# Mutations in a minibinder against a ClbS/DfsB family protein

Target, a bacterial ClbS/DfsB family four-helix bundle protein: MTGPDPVRAEDRRVERIALRAAIEAGRARLDDALARFDDEAMLDRIDDEWTRKDVLAHLEAWERRVVDLLARLRAGDPPTDRTQTDDLNARFFARDRDRTLEDVRRGEHEAFRRLLASIEAASDEELFDGSRFAWTNGDPLADWFRGNADEHYDEHLEQLTRPARSSR

Starting minibinder, 63 residues: MRRILSFSDFVREFLLQKTGRSDYSNAEIYDLLSDPEFAAEVARANFRYRRRLRRRRRRRYAF

Structure prediction before any mutation:
Amino acid sequence: MTGPDPVRAEDRRVERIALRAAIEAGRARLDDALARFDDEAMLDRIDDEWTRKDVLAHLEAWERRVVDLLARLRAGDPPTDRTQTDDLNARFFARDRDRTLEDVRRGEHEAFRRLLASIEAASDEELFDGSRFAWTNGDPLADWFRGNADEHYDEHLEQLTRPARSSR
Amino acid sequence: MRRILSFSDFVREFLLQKTGRSDYSNAEIYDLLSDPEFAAEVARANFRYRRRLRRRRRRRYAF
């Protein structure tokens, strides 16, 4: 008896529907927030260092990383790097700061599309069985997808909607 | 330290609070999940429920 339990398979289908709905709903909230800003406003500083464009590039970087995480886990090459999140974020910021708004928009849209495609291609076991990959330490990989998509977008909504800061 | 509810059982608990009914079948849950707003709401609640139970210290699932 090697197939999944039928009851567990039905639960997994329900979980997959809910995962997609949550990510798409969070995406809709992000898109709605961004639609309020024209190109000039997207280049305004909203804190000491970051513009709205910088936030969007930051979201792109983490969308791409979670897709890469799944690929690495499948290959038996889990992350071993203990680089701190703040150091990674600073590196992404420096790398992406000089990209044009058009390029960042295009790149982030592609990153999101790849994230959805990655979820579609992943098996239910890969997404929802917390024992499938040792690296996740008992948690389902779906939590990382959500943590780097809809939940991450929501964390930045307040930041994105701040009044622009005077640079001088 | 405690057992995490299956997603279907979590949805039943979520629905119990909203409707007072606790005996939803999986077929009924599928029908309700065809509404994208309900699906997103319950999934978001389940994520936060799981997060609280696991006492995760990882920042934003960074790696």

The target site included a helical stretch from Glu10 to Arg29, an acid-rich region from Asp139 to Asp154, and the aromatic residues Trp62, Trp135 and Trp144. All structures and binding outcomes described here were predicted by computation, not measured.

Each mutant was made from, and compared with, the best design so far, called the template. The first template, the starting binder, had no reliable placement on the target.

## 1. Positions 43, 44, 54 and 62

Introducing Ala43 to Trp, Arg44 to Tyr, Arg54 to Gln and Ala62 to Met lowered predicted binding. These mutations in helix 3 and the C-terminal tail left the binder's placement uncertain and were dropped.

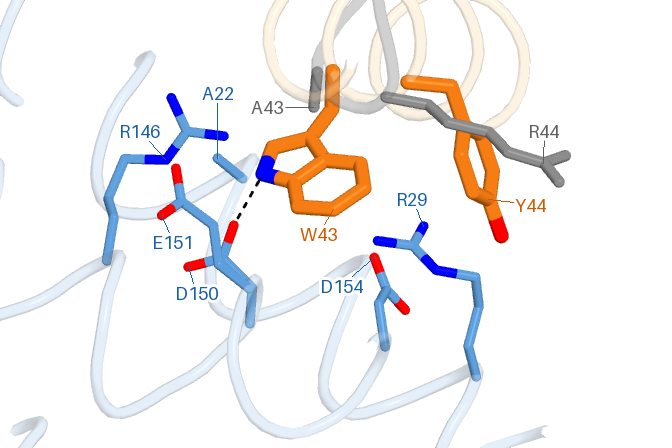
Ala43 to Trp and Arg44 to Tyr (old gray, new orange) near target Ala22, Arg29 and Arg146 (blue), with the old binder overlaid on the new pose. Only one of the repeated predictions is pictured each time, with dashes for its possible hydrogen bonds; the discussion ignores those that don't recur across predictions.

## 2. Positions 30, 40, 47 and 61

Prediction placed Tyr30 to Leu, Ala40 to Arg, Phe47 to Tyr and Tyr61 to Arg together below the template. The set spanned helix 2, helix 3 and the tail, but gave no dependable contacts to explain the decline.

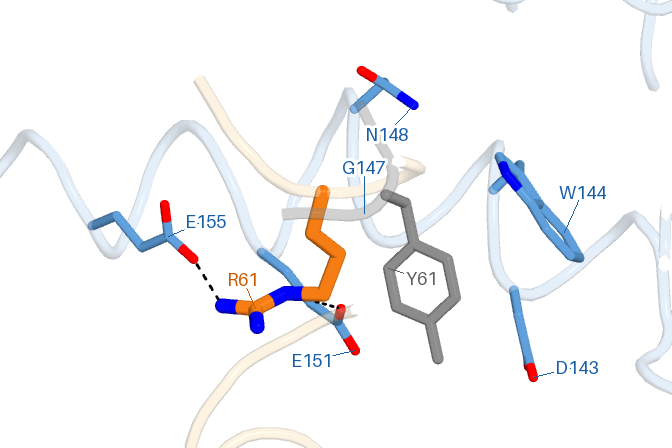
Tyr61 to Arg near target Asp143, Trp144 and Asn148.

## 3. Positions 33, 39 and 62

Leu33 to Phe, Ala39 to Thr and Ala62 to Gly were modelled as a probable impairment. With helix 2, helix 3 and the tail each altered, the binder still lacked a clear position, and the template stayed.

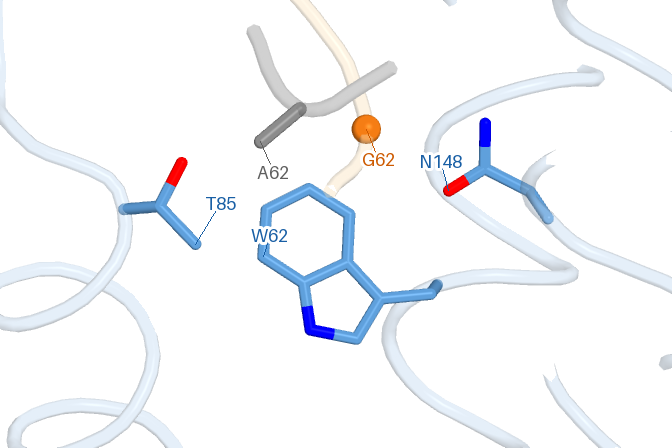
Ala62 to Gly near target Trp62, Thr85 and Asn148.

## 4. Positions 47, 50, 60 and 61

Introducing Phe47 to Tyr and Arg50 to Gln in helix 3, with Arg60 to Phe and Tyr61 to Phe in the tail, reduced expected binding. Two positive charges were lost, but without a defined interface the cause remained unknown.

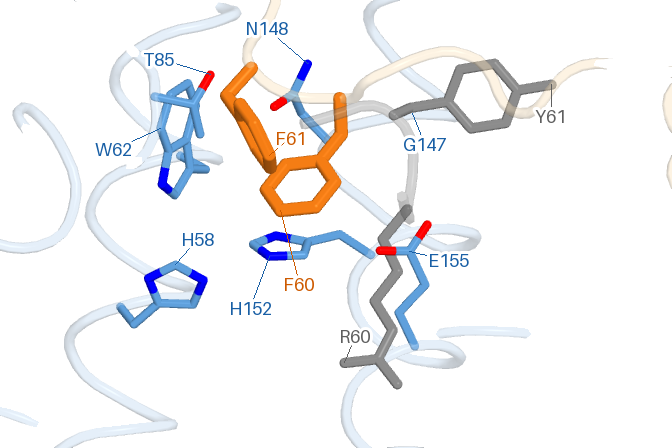
Tyr61 to Phe and Arg60 to Phe near target Trp62, Asn148 and His152, with the old binder overlaid on the new pose.

## 5. Positions 43, 47, 56 and 63

Ala43 to Val, Phe47 to Gly, Arg56 to His and Phe63 to Leu were computed to be about level with the template, which was retained. Contacts did emerge: in helix 3, Val43 rested against target Ala21 and Ala22, and Gly47 grazed target Arg146. In the tail, Leu63 brushed target Asp86 and His156, while His56 had no lasting partner.

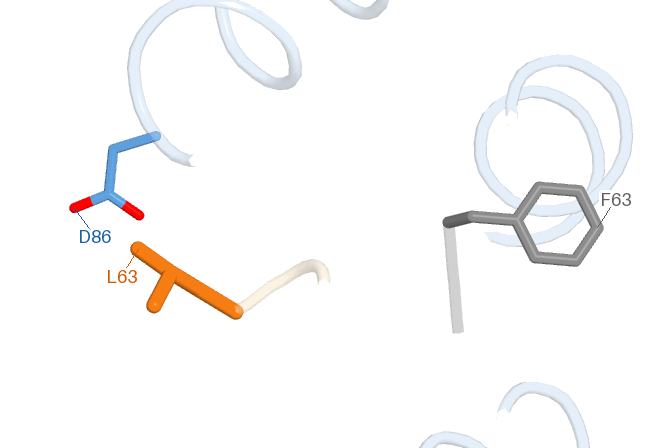
Phe63 to Leu near target Asp86, with the old binder overlaid on the new pose.

## 6. Position 44

Arg44 to Ser was predicted to make little difference. Removing this charge from helix 3 left the placement unresolved, and the mutation was not kept.

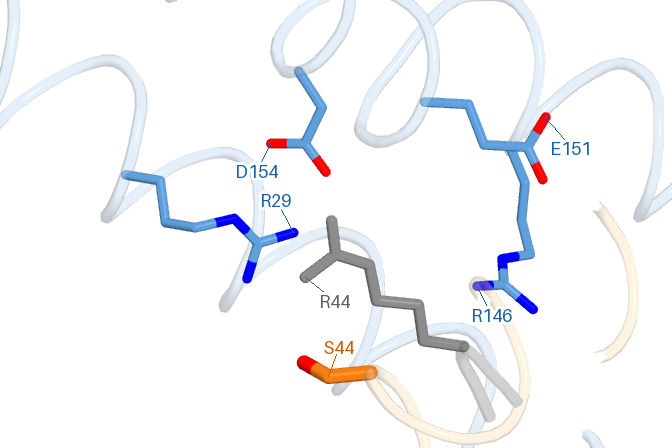
Arg44 to Ser near target Arg29, Glu151 and Asp154.

## 7. Position 30

Introducing Tyr30 to Glu raised predicted binding, and this mutant became the template. The binder now took a defined position, with Glu30 in helix 2 lying against target Arg13, Val14 and Ile17. Its salt bridge to Arg13, which neutral tyrosine could not form, plausibly anchored the helix.

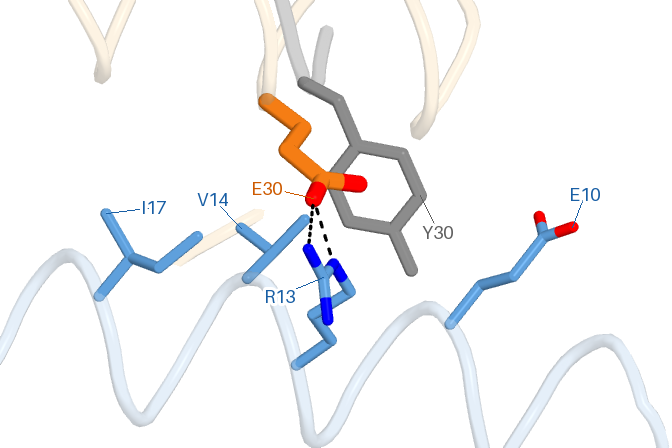
Tyr30 to Glu near target Arg13, Val14 and Ile17.

## 8. Position 40

Modelling put Ala40 to Pro far below the template. Ala40 had only skimmed target Ala25, yet the mutant lost its defined position. Proline lacks the amide hydrogen needed for helical hydrogen bonding and may have distorted helix 3.

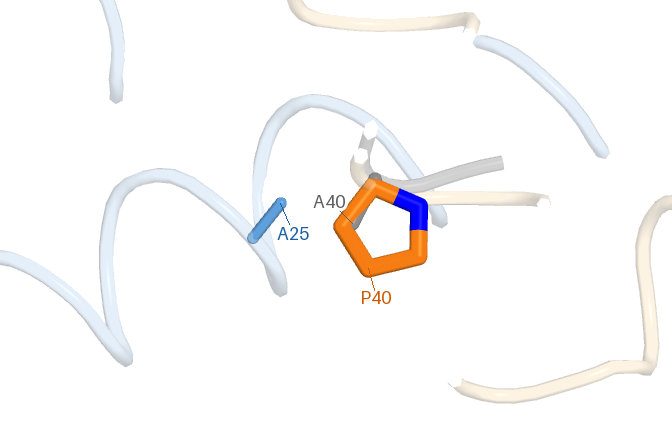
Ala40 to Pro near target Ala25.

## 9. Position 43

Ala43 to Gly was computed as a probable improvement and carried forward. This helix 3 residue gave up packing against target Ala22 but kept its backbone hydrogen bond to target Arg146.

Elsewhere, binder Ala40 met target Ala21, and binder Phe7 gained a backbone hydrogen bond to target Asp11. Binder Glu30 left target Ile17 and neared the like-charged Glu10, while binder Arg59 lost a salt bridge to target Asp139. Removing a methyl group apparently let the binder settle differently.

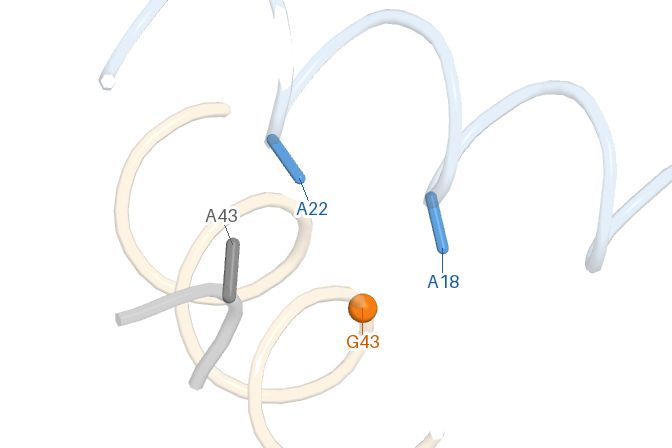
Ala43 to Gly near target Ala18 and Ala22.

## 10. Positions 8, 40, 48 and 54

Introducing Ser8 to Leu, Ala40 to Gly, Arg48 to Met and Arg54 to Glu sharply lowered predicted binding and left no reliable placement. Ser8 had hydrogen-bonded to target Asp11, Ala40 had packed against target Ala21, and the arginines had paired with target Glu151 and Asp139, respectively. Losing both salt bridges was a plausible cause, though not isolated.

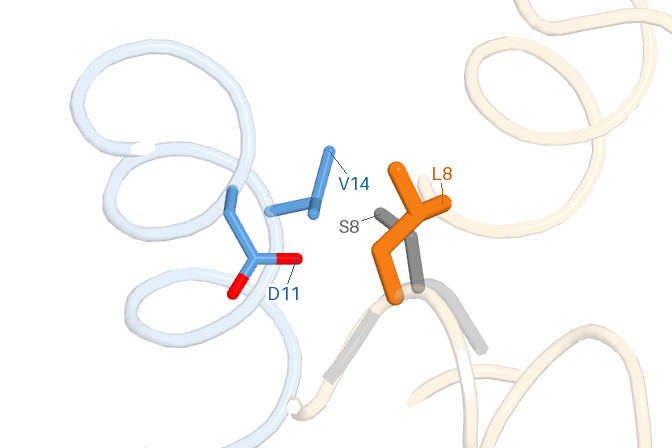
Ser8 to Leu near target Asp11 and Val14, with the mutant overlaid on the template's pose.

## 11. Positions 4, 6, 19 and 30

Prediction placed Ile4 to Glu, Ser6 to Gly, Thr19 to Val and Glu30 to Leu far below the template, with the interface no longer defined. The first three positions had made little or no target contact, so loss of the Glu30 salt bridge to target Arg13 was the likeliest explanation.

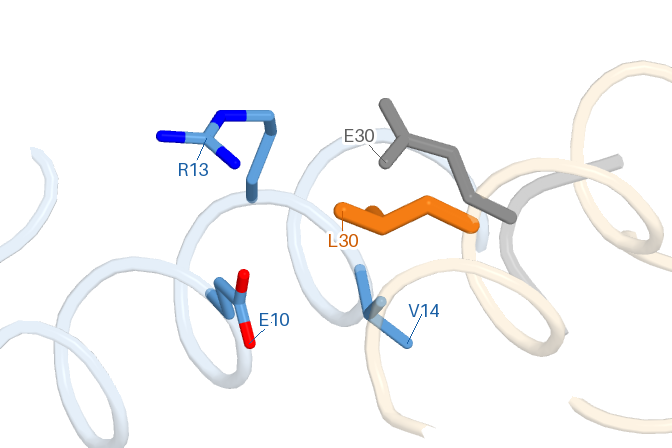
Glu30 to Leu near target Glu10, Arg13 and Val14.

## 12. Position 63

Phe63 to Tyr was modelled as a severe impairment, and the placement became uncertain. The terminal phenylalanine had nestled among target Trp62, Arg65, Val66, Leu69, Trp135 and Trp144, with a backbone hydrogen bond to Arg65. This largely nonpolar pocket probably accommodated the added hydroxyl poorly.

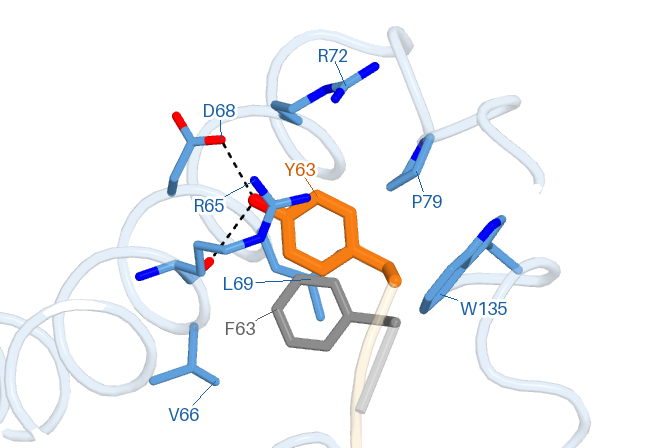
Phe63 to Tyr near target Arg65, Val66, Leu69 and Trp135.

## 13. Positions 43, 46 and 54

Introducing Gly43 to Glu, Asn46 to Tyr and Arg54 to Lys greatly reduced expected binding, and no clear interface survived. The Gly43 backbone bond had involved target Arg146, Asn46 had grazed target Glu15, and Arg54 had formed a salt bridge with target Asp139. Bulkier residues may have crowded helix 3, but the three effects could not be separated.

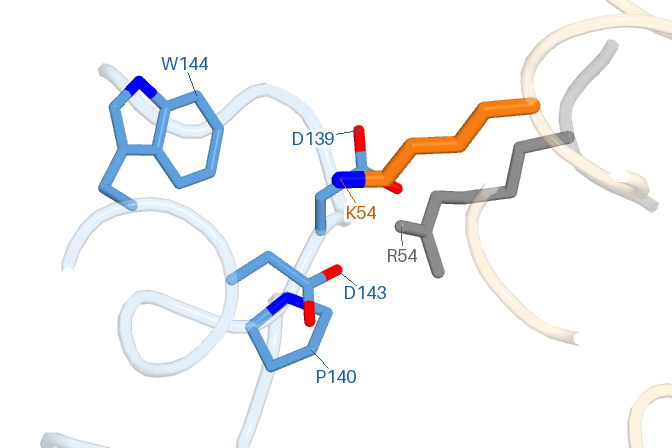
Arg54 to Lys near target Asp139 and Asp143, with the mutant overlaid on the template's pose.

## 14. Positions 8, 17, 56 and 62

Ser8 to Leu, Gln17 to Arg, Arg56 to Gly and Ala62 to Phe ranked above the template in predicted binding, and all were adopted. In helix 1, Leu8 traded a side-chain hydrogen bond to target Asp11 for packing against Asp11 and Val14, keeping the backbone bond. In the tail, Phe62 retained alanine's contacts with target Trp62 and Thr85 and also reached Asn148 and His152.

Binder Arg44 gained contact with target Arg29, whereas Arg17 and Gly56 of the binder had no persistent partners. The two larger nonpolar side chains may have filled the interface better, though neither was tested alone.

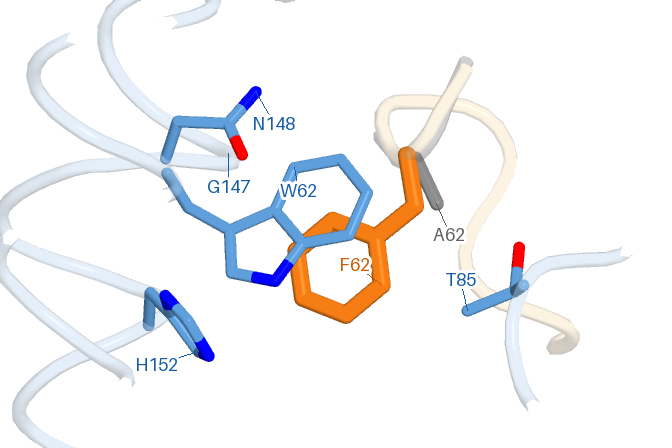
Ala62 to Phe near target Trp62, Thr85, Asn148 and His152.

## 15. Positions 6, 53 and 57

Ser6 to Pro, Leu53 to Met and Arg57 to Ser were computed as a probable improvement, giving a new template. Pro6, in the N-terminal loop, brushed target Asp11 as serine had. Met53 in helix 3 made no stable contact, and Ser57 lightly touched target Asp139. Binder Phe63 exchanged target Val66 for Pro79, and binder Arg44 stopped packing against target Arg29. These small shifts did not clearly explain the gain.

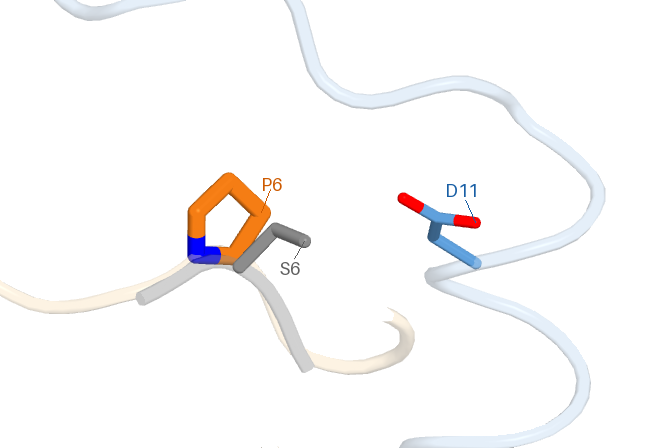
Ser6 to Pro near target Asp11.

## 16. Position 62

Introducing Phe62 to Tyr lowered predicted binding by a wide margin. Tyrosine kept the ring's packing partners and added hydrogen bonds to target His152 and Glu155, while binder Tyr61 lost contact with target Gly147. The contacts hardly accounted for so large a drop, although stripping water from the hydroxyl may have cost more than the bonds returned.

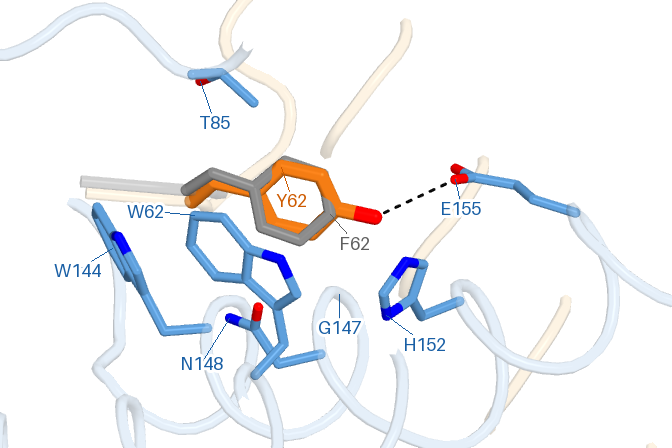
Phe62 to Tyr near target Trp62, Gly147, His152 and Glu155.

## 17. Positions 8, 30, 43 and 48

Modelling put Leu8 to Arg, Glu30 to Gln, Gly43 to Glu and Arg48 to Lys far below the template, without a dependable placement. The set put charge beside target Val14, neutralized the partner of target Arg13, added bulk near target Arg146 and altered the partner of target Glu151. Any of these could have contributed.

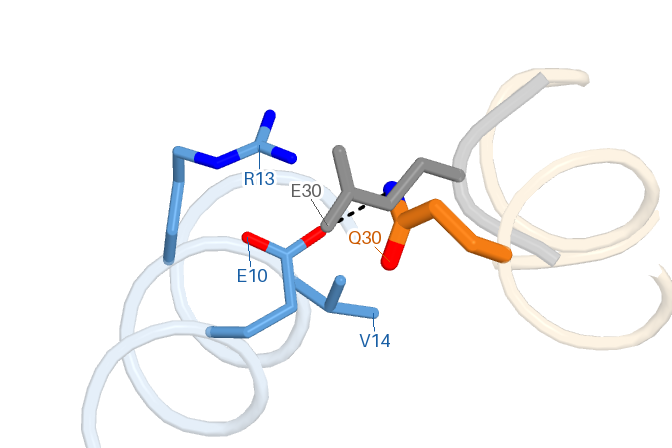
Glu30 to Gln near target Glu10, Arg13 and Val14.

## Final design and target preferences

Mutant 15 was the best design, with a confidently modelled interface and far better predicted binding than the start. It carried Ser6 to Pro, Ser8 to Leu, Gln17 to Arg, Tyr30 to Glu, Ala43 to Gly, Leu53 to Met, Arg56 to Gly, Arg57 to Ser and Ala62 to Phe.

Final sequence: MRRILPFLDFVREFLLRKTGRSDYSNAEIEDLLSDPEFAAEVGRANFRYRRRMRRGSRRRYFF

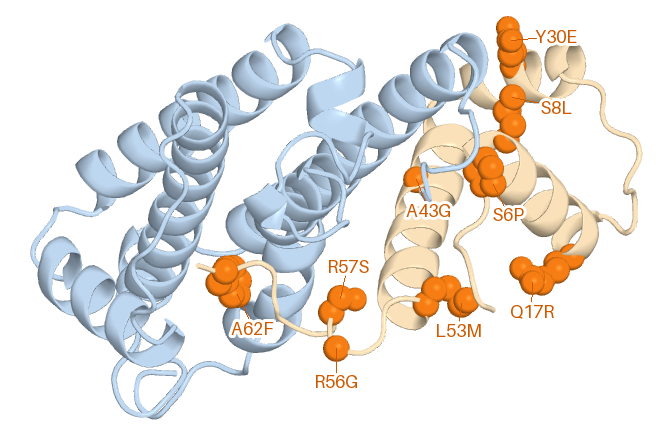
The final complex, with the target pale blue, the binder pale orange and side chains differing from the start as orange spheres.

Along the target's N-terminal helix, the predictions favored an acidic binder residue 30 opposite target Arg13, with nonpolar binder Phe7, Leu8 and Leu33 around target Val14. In binder helix 3 they favored glycine at 43, with Phe47 lying against target Asp143, Arg146 and Glu151. Binder arginines 44, 48, 50 and 54 complemented target Asp154, Glu151, Asp143 and Asp139, respectively, although their individual worth was not established.

The favored tail was aromatic, with Tyr61 against target Trp144, Phe62 against target Trp62 and His152, and Phe63 among target Leu69, Trp135 and Trp144. The predictions argued against tyrosine at binder positions 62 or 63 and proline at 40. Less directly, the combined mutations argued against neutralizing Glu30, placing glutamate at 43, or replacing Arg48 and Arg54.